Shaping a nanobody against a DUF4168 domain protein

The surface this nanobody covers is mostly helical, with aromatic and aliphatic side chains lying among glutamines and charged residues. It belongs to a DUF4168 domain-containing protein from Bacteroidota. All structures and outcomes here come from computation, with none measured by experiment.

Target sequence: MKKNISLLLLALICMTALQAQESMAEQQARLDSSQRVLMKDSLQMTDAQVDTVFAIRNRHWEAIAAVRANSTITVAQQQEQFEMLKQETYAAMRTALGTTLFDRYTQLISSRAQRRNNANAAAPLTGANN

Starting nanobody: QVQLVESGGGLVQAGGSLRLSCAASGLTSSFRLMGWFRQAPGKEREFVAAIASDGRTAYADSVKGRFTISRDNSKNTQYLQMNSLKPEDTAVYYCAAVLFGNSLRPEFFAYWGQGTQVTVSS

Here is the predicted structure of the unmutated complex.
Amino acid sequence: MKKNISLLLLALICMTALQAQESMAEQQARLDSSQRVLMKDSLQMTDAQVDTVFAIRNRHWEAIAAVRANSTITVAQQQEQFEMLKQETYAAMRTALGTTLFDRYTQLISSRAQRRNNANAAAPLTGANN
Amino acid sequence: QVQLVESGGGLVQAGGSLRLSCAASGLTSSFRLMGWFRQAPGKEREFVAAIASDGRTAYADSVKGRFTISRDNSKNTQYLQMNSLKPEDTAVYYCAAVLFGNSLRPEFFAYWGQGTQVTVSS
């Protein structure tokens, strides 16, 4: 493999890695768009309320990643922290949405009975429902 | 304490099939998304497939049409049916779960199994 062939292979590898990163970002954006439609249409949330839910979710995800990256704690301590983060996230959601809307939100995104409404969305993420 | 346990890995010839299982125990919380990642030697862990609690699925482009993920809530178990296996599918397959939201990024999955080896001979 000579210099020019190696540079072409490197460029191809870099372009492939960029495409893979964009594909994951595109998939995440598609999931978020589908969830936005669901929250607005089924729960009558405003765009501002949906933005707040996503911000709380993103903080939760970053906190999970930080706990997993902490090599100074045991698996049991890690799982205890995950439960604390879950409770903190639910509390933040309840404060932001109020109790009634929070209850409807958690039921909608957790229930298998809600799947038929989600499956009819234009999003390509569909599940088998039997 | 939550535990995810994979089973069903093994050695198979190219073109063959395997079915992986992932059983969850110690459920103190509901999982929004369960899924599979894989890691080949010297490579980073990559997304394979996921299924949400409402049955919605997602697949990596490299496995679409060959792999099918499913979920049996009565057994707290998810399955990955892998058909038309190729040598490049050789990896350790990890079951994982997201506590909140629908993420496809491995760093946001809270719980992970220990992995099961899948080897596809050419």
């Amino acid at each position: 493999m000579k210099k020019n062939i190696s540079l072409l292979l490197l460029a191809l590898i870099c372009m492939t890695a960029l495409q893979a990163q964009e594909s994951m970002a595109e998939q995440q954006a598609r999931l978020d768009s589908s969830q936005r439609v669901l929250m607005k249409d089924s729960l009558q949330m405003t765009d501002a309320q949906v933005d707040t839910v996503f911000a709380i979710r993103n903080r939760h995800w970053e906190a999970i990643a930080a706990v997993r990256a902490n090599s100074t704690i045991t698996v049991a301590q890690q799982q205890e922290q995950f439960e604390m983060l879950k409770q903190e996230t639910y509390a933040a959601m309840r404060t932001a949405l109020g109790t009634t809307l929070f209850d409807r939100y958690t039921q909608l995104i957790s229930s298998r009975a809600q799947r038929r409404n989600n499956a009819n969305a234009a999003a390509p993420l569909t599940g088998a429902n039997n | 304490q939550v535990q995810l346990v994979e089973s069903g890995g093994g050695l198979v010839q190219a073109g063959g099939s395997l079915r992986l299982s992932c059983a969850a125990s110690g459920l103190t919380s509901s999982f929004r998304l369960m899924g599979w990642f894989r890691q080949a030697p010297g490579k980073e862990r990559e997304f394979v497939a996921a299924i949400a609690s409402d049955g919605r699925t997602a697949y990596a482009d490299s496995v679409k049409g060959r792999f099918t993920i499913s979920r049996d809530n009565s057994k707290n178990t998810q399955y990955l049916q892998m058909n038309s296996l190729k040598p490049e599918d050789t990896a350790v397959y990890y079951c994982a779960a997201v506590l909140f939201g629908n993420s496809l990024r491995p760093e946001f999955f809270a719980y992970w199994g220990q992995g099961t080896q899948v080897t596809v001979s050419s």

Residues are numbered sequentially along each chain, without an antibody numbering scheme. At the start, the binder's CDR3 loop makes most of the contacts, reaching target residues from M24 to Y105. Each step changes the reference, meaning the best design so far, and is compared with it.

The first step is S30->T in CDR1, where the serine only grazes target K86. By the model, binding is about equally likely, and the reference stays. The threonine finds no lasting contact, and binder S29 loses its hydrogen bond to target E83, apparently at little cost.

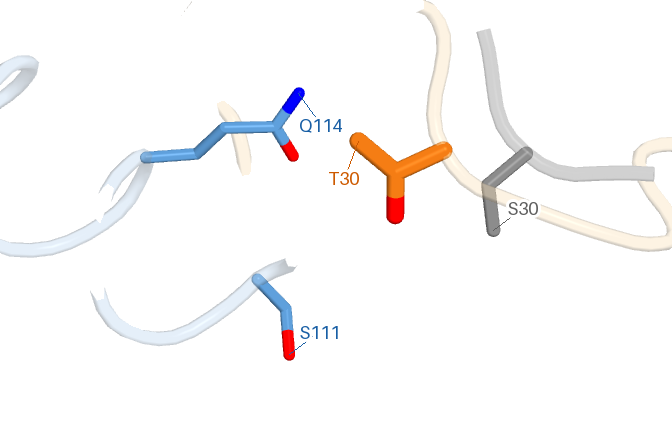
S30->T near target S111 and Q114, with the old side chain gray, the new one orange and target residues blue. Throughout, dashed lines are the polar contacts of just the one model drawn; the text follows the consensus of the predictions, so the two can differ.

The next step makes S103->Y, L104->P and A110->G in CDR3. S103 rests on target W61 and L104 on target M24, Q27 and L31, while A110 touches target I64 and F82 and bonds to R68 through its backbone. The variant is far less likely to bind, by the model, and is dropped. It has no reliable placement on the target. Proline restricts a backbone and glycine loosens it, so the loop may be distorted, though no single change can be blamed.

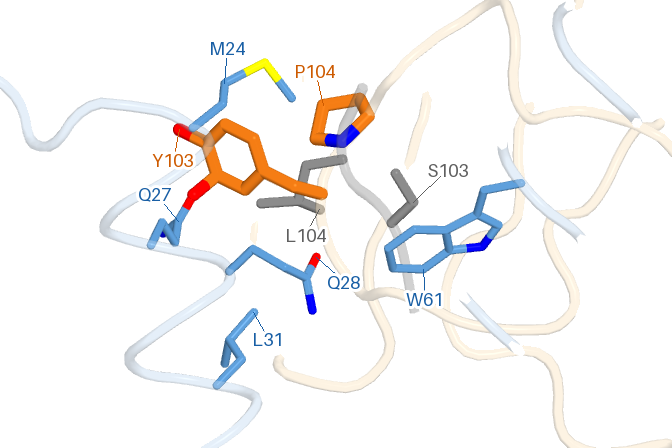
L104->P and S103->Y with target M24, Q27, Q28, L31 and W61.

A58->Q in CDR2 is then combined with L99->R and F100->E in CDR3. A58 brushes target L125, L99 lies against target F82 and K86, and F100 sits among target R57, H60, T89, Y90, M93 and Y105. The model makes binding far less likely, so the reference stands. No dependable complex emerges. A plausible cause is the cost of burying charges where two hydrophobic side chains had been.

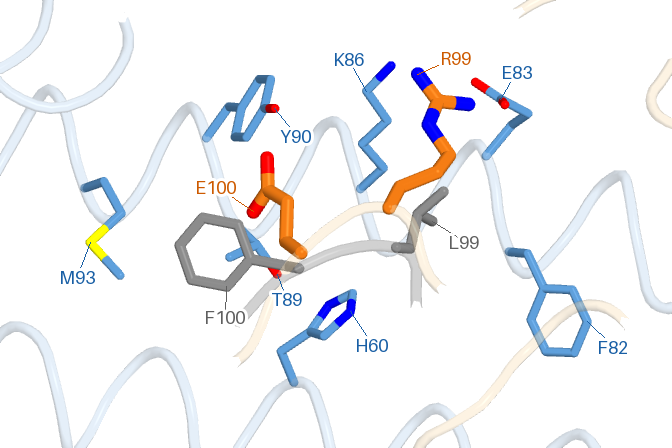
F100->E and L99->R laid onto the earlier pose, near target H60, F82, K86, Y90 and M93.

A110->S and Y111->K alter the end of CDR3, where the alanine meets target I64, R68 and F82 and the tyrosine covers target Q79 and F82. Predicted binding becomes much less likely, and both are discarded. The serine keeps the packing but loses the backbone bond to R68, and the lysine hardly reaches Q79. Binder L99 also leaves F82, and binder V2 and S29 lose hydrogen bonds. Target F82 probably favors nonpolar cover that this pair cannot supply.

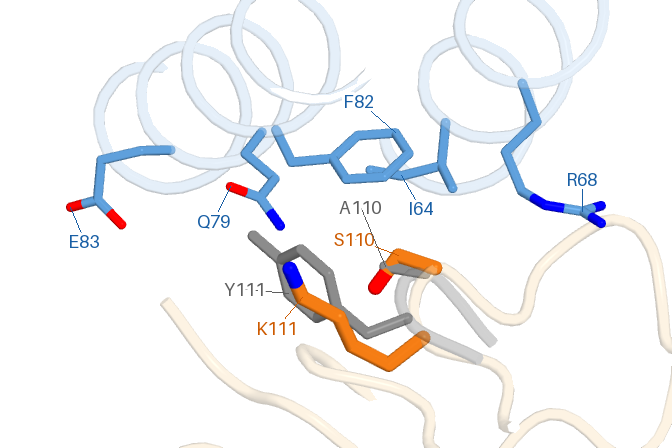
A110->S and Y111->K with target I64, R68, Q79, F82 and E83.

G55->H adds a side chain at a CDR2 position that has no lasting target contact. This design is more likely to bind, by the model, and becomes the reference. The histidine lies against target R116, and binder D54 gains a salt bridge to target R112. These additions seem to outweigh the loss of binder S29's bond to target E83 and binder F100's contact with target Y105.

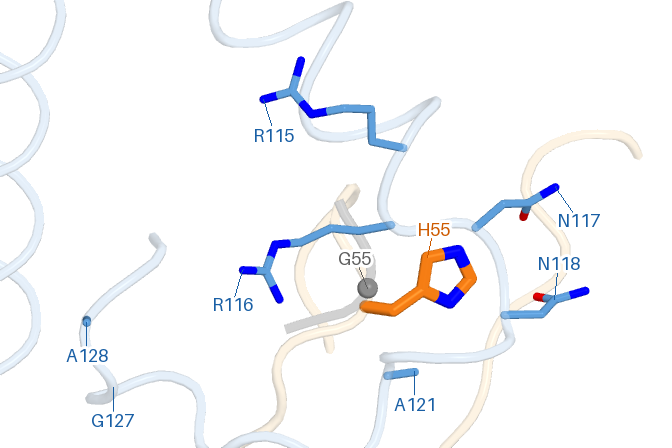
G55->H with target R115, R116, N117, N118 and A121.

The following step joins H55->I and Y59->R in CDR2 with L104->D in CDR3. H55 leans on target R116, Y59 skims target Q27, and L104 contacts target Q27 and L31. The computed likelihood of binding falls sharply, and the variant is set aside. The model cannot place it with confidence. Aspartate is a poor chemical partner for L31, but either CDR2 change could contribute.

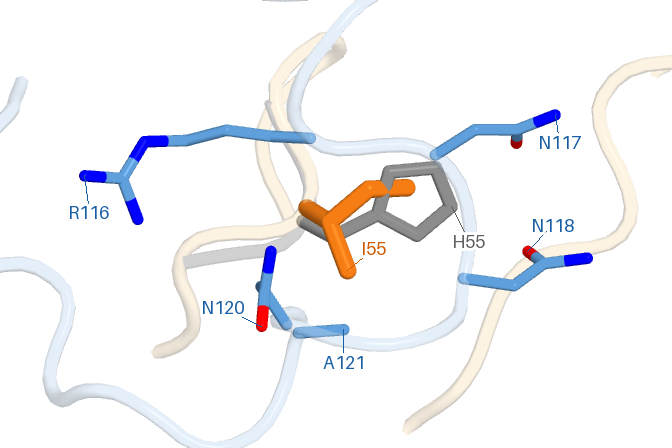
H55->I laid onto the earlier pose, near target R116, N117 and N120.

A58->N comes next with N102->F. The alanine is now just within reach of target Q27, and the backbone of N102 in CDR3 bonds to target Q28. The model rates the pair more likely to bind, and both enter the reference. Binder F102 keeps the backbone bond and adds packing on target L31, while N58 only brushes Q27 and L31. Binder F47's contact with target M24 and the D54 salt bridge disappear. Covering a leucine with an aromatic ring is a reasonable explanation for the gain, although neither change is tested alone.

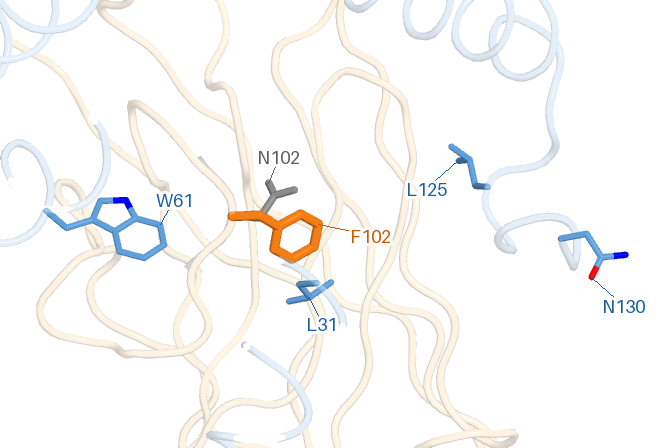
N102->F with target L31, W61, L125 and N130.

L104->W enlarges the side chain that meets target Q27 and L31, at a position whose backbone now bonds to target Q28. Binding is far less likely, by the model, and leucine stays. The tryptophan touches target M24, Q27 and L31, but the backbone bond is gone and the binder shifts. The ring is probably too bulky to fit without displacing the loop.

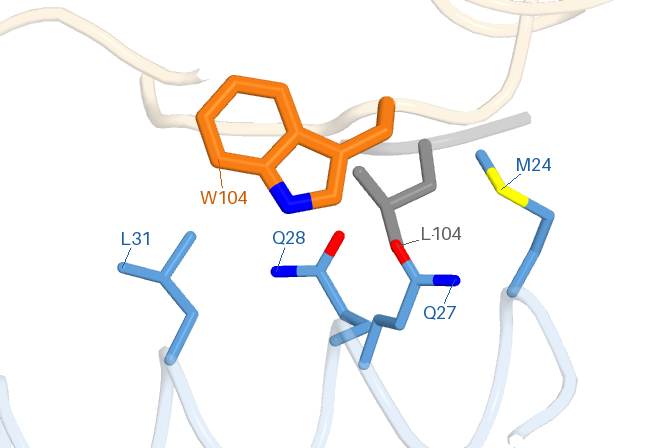
L104->W with target M24, Q27, Q28 and L31.

Another step combines S53->I in CDR2 with P106->E and E107->R in CDR3. S53 lightly touches target I109 and A113, P106 has no persistent contact, and E107 rests on target A65. Together they make binding more likely in the model, and all three are carried forward. I53 settles on target A113, R107 forms a salt bridge with target E62, and the backbones of E106 and R107 bond to target R68, which releases binder A110. Binder T28 gains a bond to target K86 and the D54 salt bridge returns, although binder R45 comes close to the like-charged R68. Replacing an acid with a base near E62 makes electrostatic sense, but the credit belongs to the set.

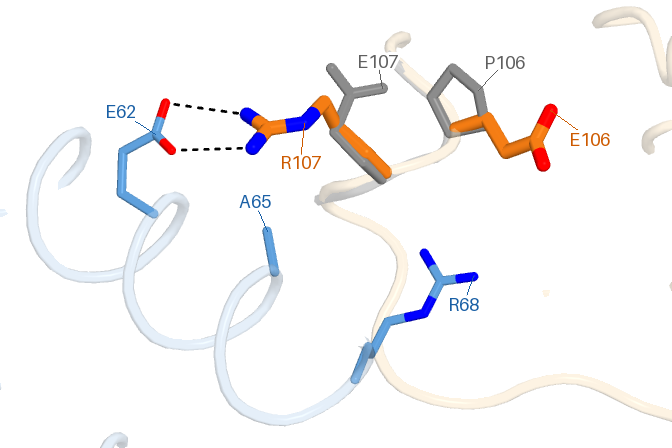
E107->R and P106->E with target E62, A65 and R68.

T28->I replaces the CDR1 threonine that hydrogen-bonds to target K86. The predicted chance of binding hardly moves, and the reference is retained. Isoleucine has no hydroxyl and makes no stable contact, which suggests that this bond contributes little.

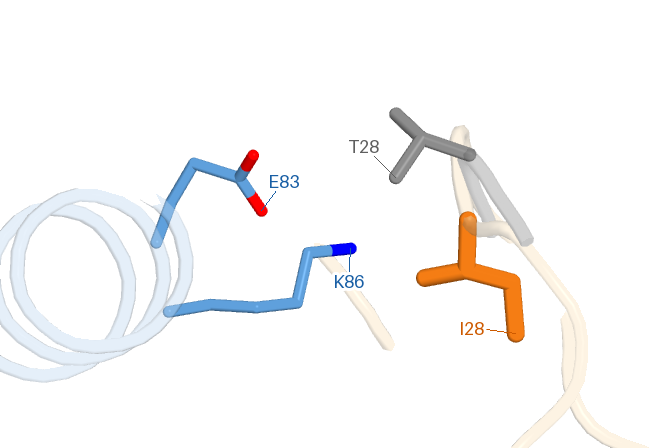
T28->I with target E83 and K86.

D54->Q, F100->L and F108->I are tried together. D54 pairs with target R112 and bonds to R116 through its backbone, F100 fills the site around target H60, Y90 and M93, and F108 spans target W61, E62 and A65. By the model, the result is much less likely to bind, and it is rejected. The binder sits differently, with Q54 out of steady contact, L100 touching only Y90 and I108 only W61. The smaller side chains probably cannot replace the rings, though the lost salt bridge may also matter.

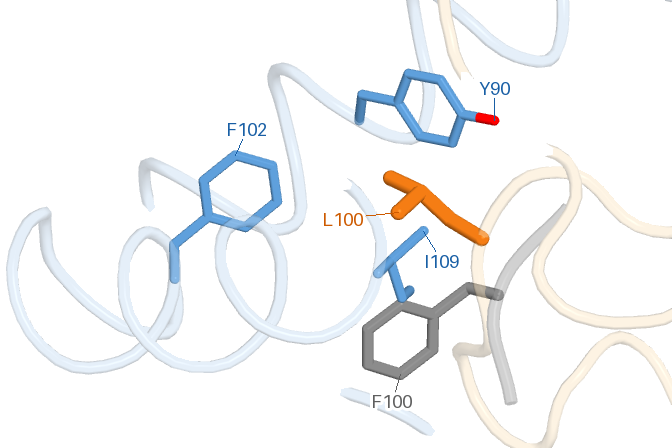
F100->L, with the old binder laid onto the new pose, near target Y90, F102 and I109.

Within CDR3, the next changes are L99->Q, F108->L and F109->Y. L99 contacts target F82 and K86, F108 covers target W61, E62 and A65, and the backbone of F109 bonds to target R68. Modelled binding is far less likely, leaving the reference in place. Q99 keeps the packing and adds hydrogen bonds to target H60 and the F82 backbone, and Y109 preserves the R68 bond. L108, however, retains only W61. Shrinking position 108 is therefore a suspect, but so is burying a polar amide at 99.

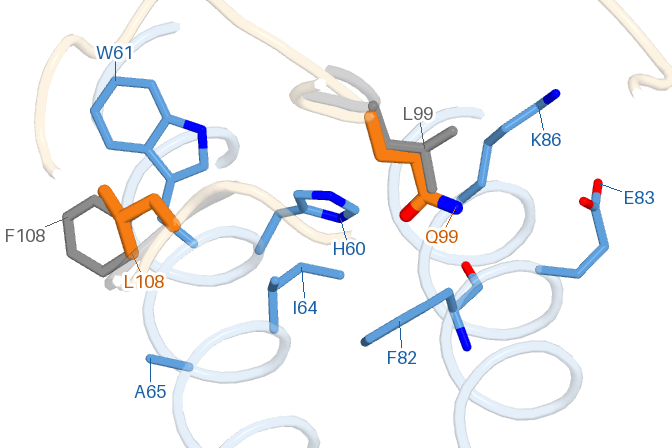
L99->Q and F108->L with target H60, W61, A65, F82 and K86.

Y59->T changes a CDR2 residue whose backbone now bonds to target Q27. The model finds binding about as likely as before, so tyrosine remains. The threonine holds no contact, binder H55 loses a bond to target N120, and binder N73 leaves target N117, while binder L99 gains target H60. The contacts do not clearly explain why these losses cost so little.

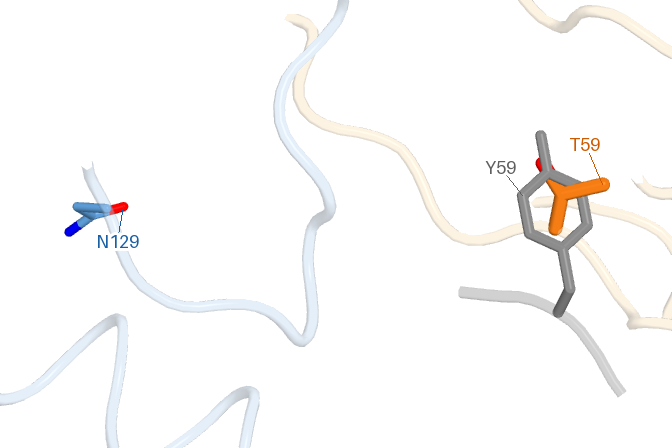
Y59->T near target N129.

R56->K in CDR2 accompanies L99->Y in CDR3. R56 bonds to target S34 while lying near the like-charged target R112, and L99 touches target F82 and K86. This variant is less likely to bind, by the model, and is not kept. K56 scarcely reaches S34, Y99 keeps only K86, and binder F102 loses a contact with target Q35. New packing by binder T28 on target E83 and binder R107 on target A65 apparently fails to compensate.

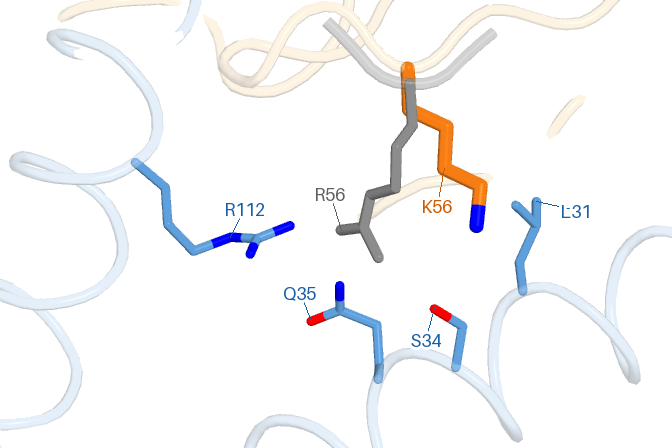
R56->K with target L31, S34, Q35 and R112.

F109->I and Y111->L make two CDR3 aromatics aliphatic. F109 bonds to target R68 through its backbone, and Y111 lies over target Q79 and F82. The model judges binding far less likely, and neither change is adopted. No trustworthy placement is found. The tyrosine's flat face may be needed at the interface, or the phenylalanine may support the loop's shape.

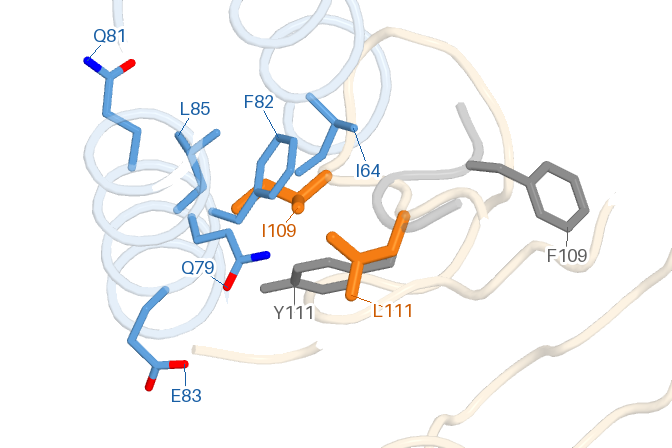
F109->I and Y111->L laid onto the earlier pose, near target I64, Q79, F82 and E83.

The best design overall carries S53->I, G55->H, A58->N, N102->F, P106->E and E107->R. By the model, it is far more likely to bind than the starting nanobody, and its interface is predicted with confidence.

Final nanobody: QVQLVESGGGLVQAGGSLRLSCAASGLTSSFRLMGWFRQAPGKEREFVAAIAIDHRTNYADSVKGRFTISRDNSKNTQYLQMNSLKPEDTAVYYCAAVLFGFSLRERFFAYWGQGTQVTVSS

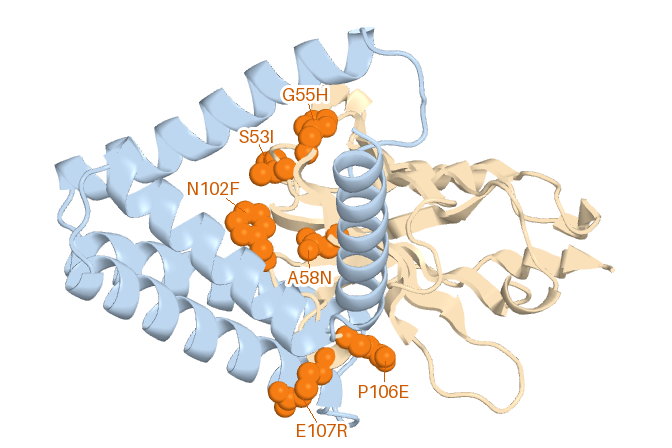
The final complex, with the target pale blue, the binder pale orange and side chains that differ from the start as orange spheres.

On this target, the predictions favor a hydrophobic CDR3 core. Binder F100 fills the site around target H60, Y90 and M93, binder F108 covers target W61 and A65, and binder L99, A110 and Y111 surround target F82. Near target L31, they favor a medium-sized leucine at binder position 104 and accommodate an aromatic ring at 102. Around this core, the preferred design has histidine at 55 against target R116, isoleucine at 53 on target A113, aspartate at 54 facing target R112, arginine at 56 reaching target S34 and arginine at 107 facing target E62, with CDR3 backbone bonds to target Q28, W61 and R68.

Binder positions 28, 30 and 59 appear tolerant of the replacements tried. The predictions argue against tryptophan at 104, charges in the hydrophobic core, and replacing the rings at 100, 108, 109 and 111 with smaller side chains. Only the first of these warnings rests on a single change, so the others are inferences from changes made together.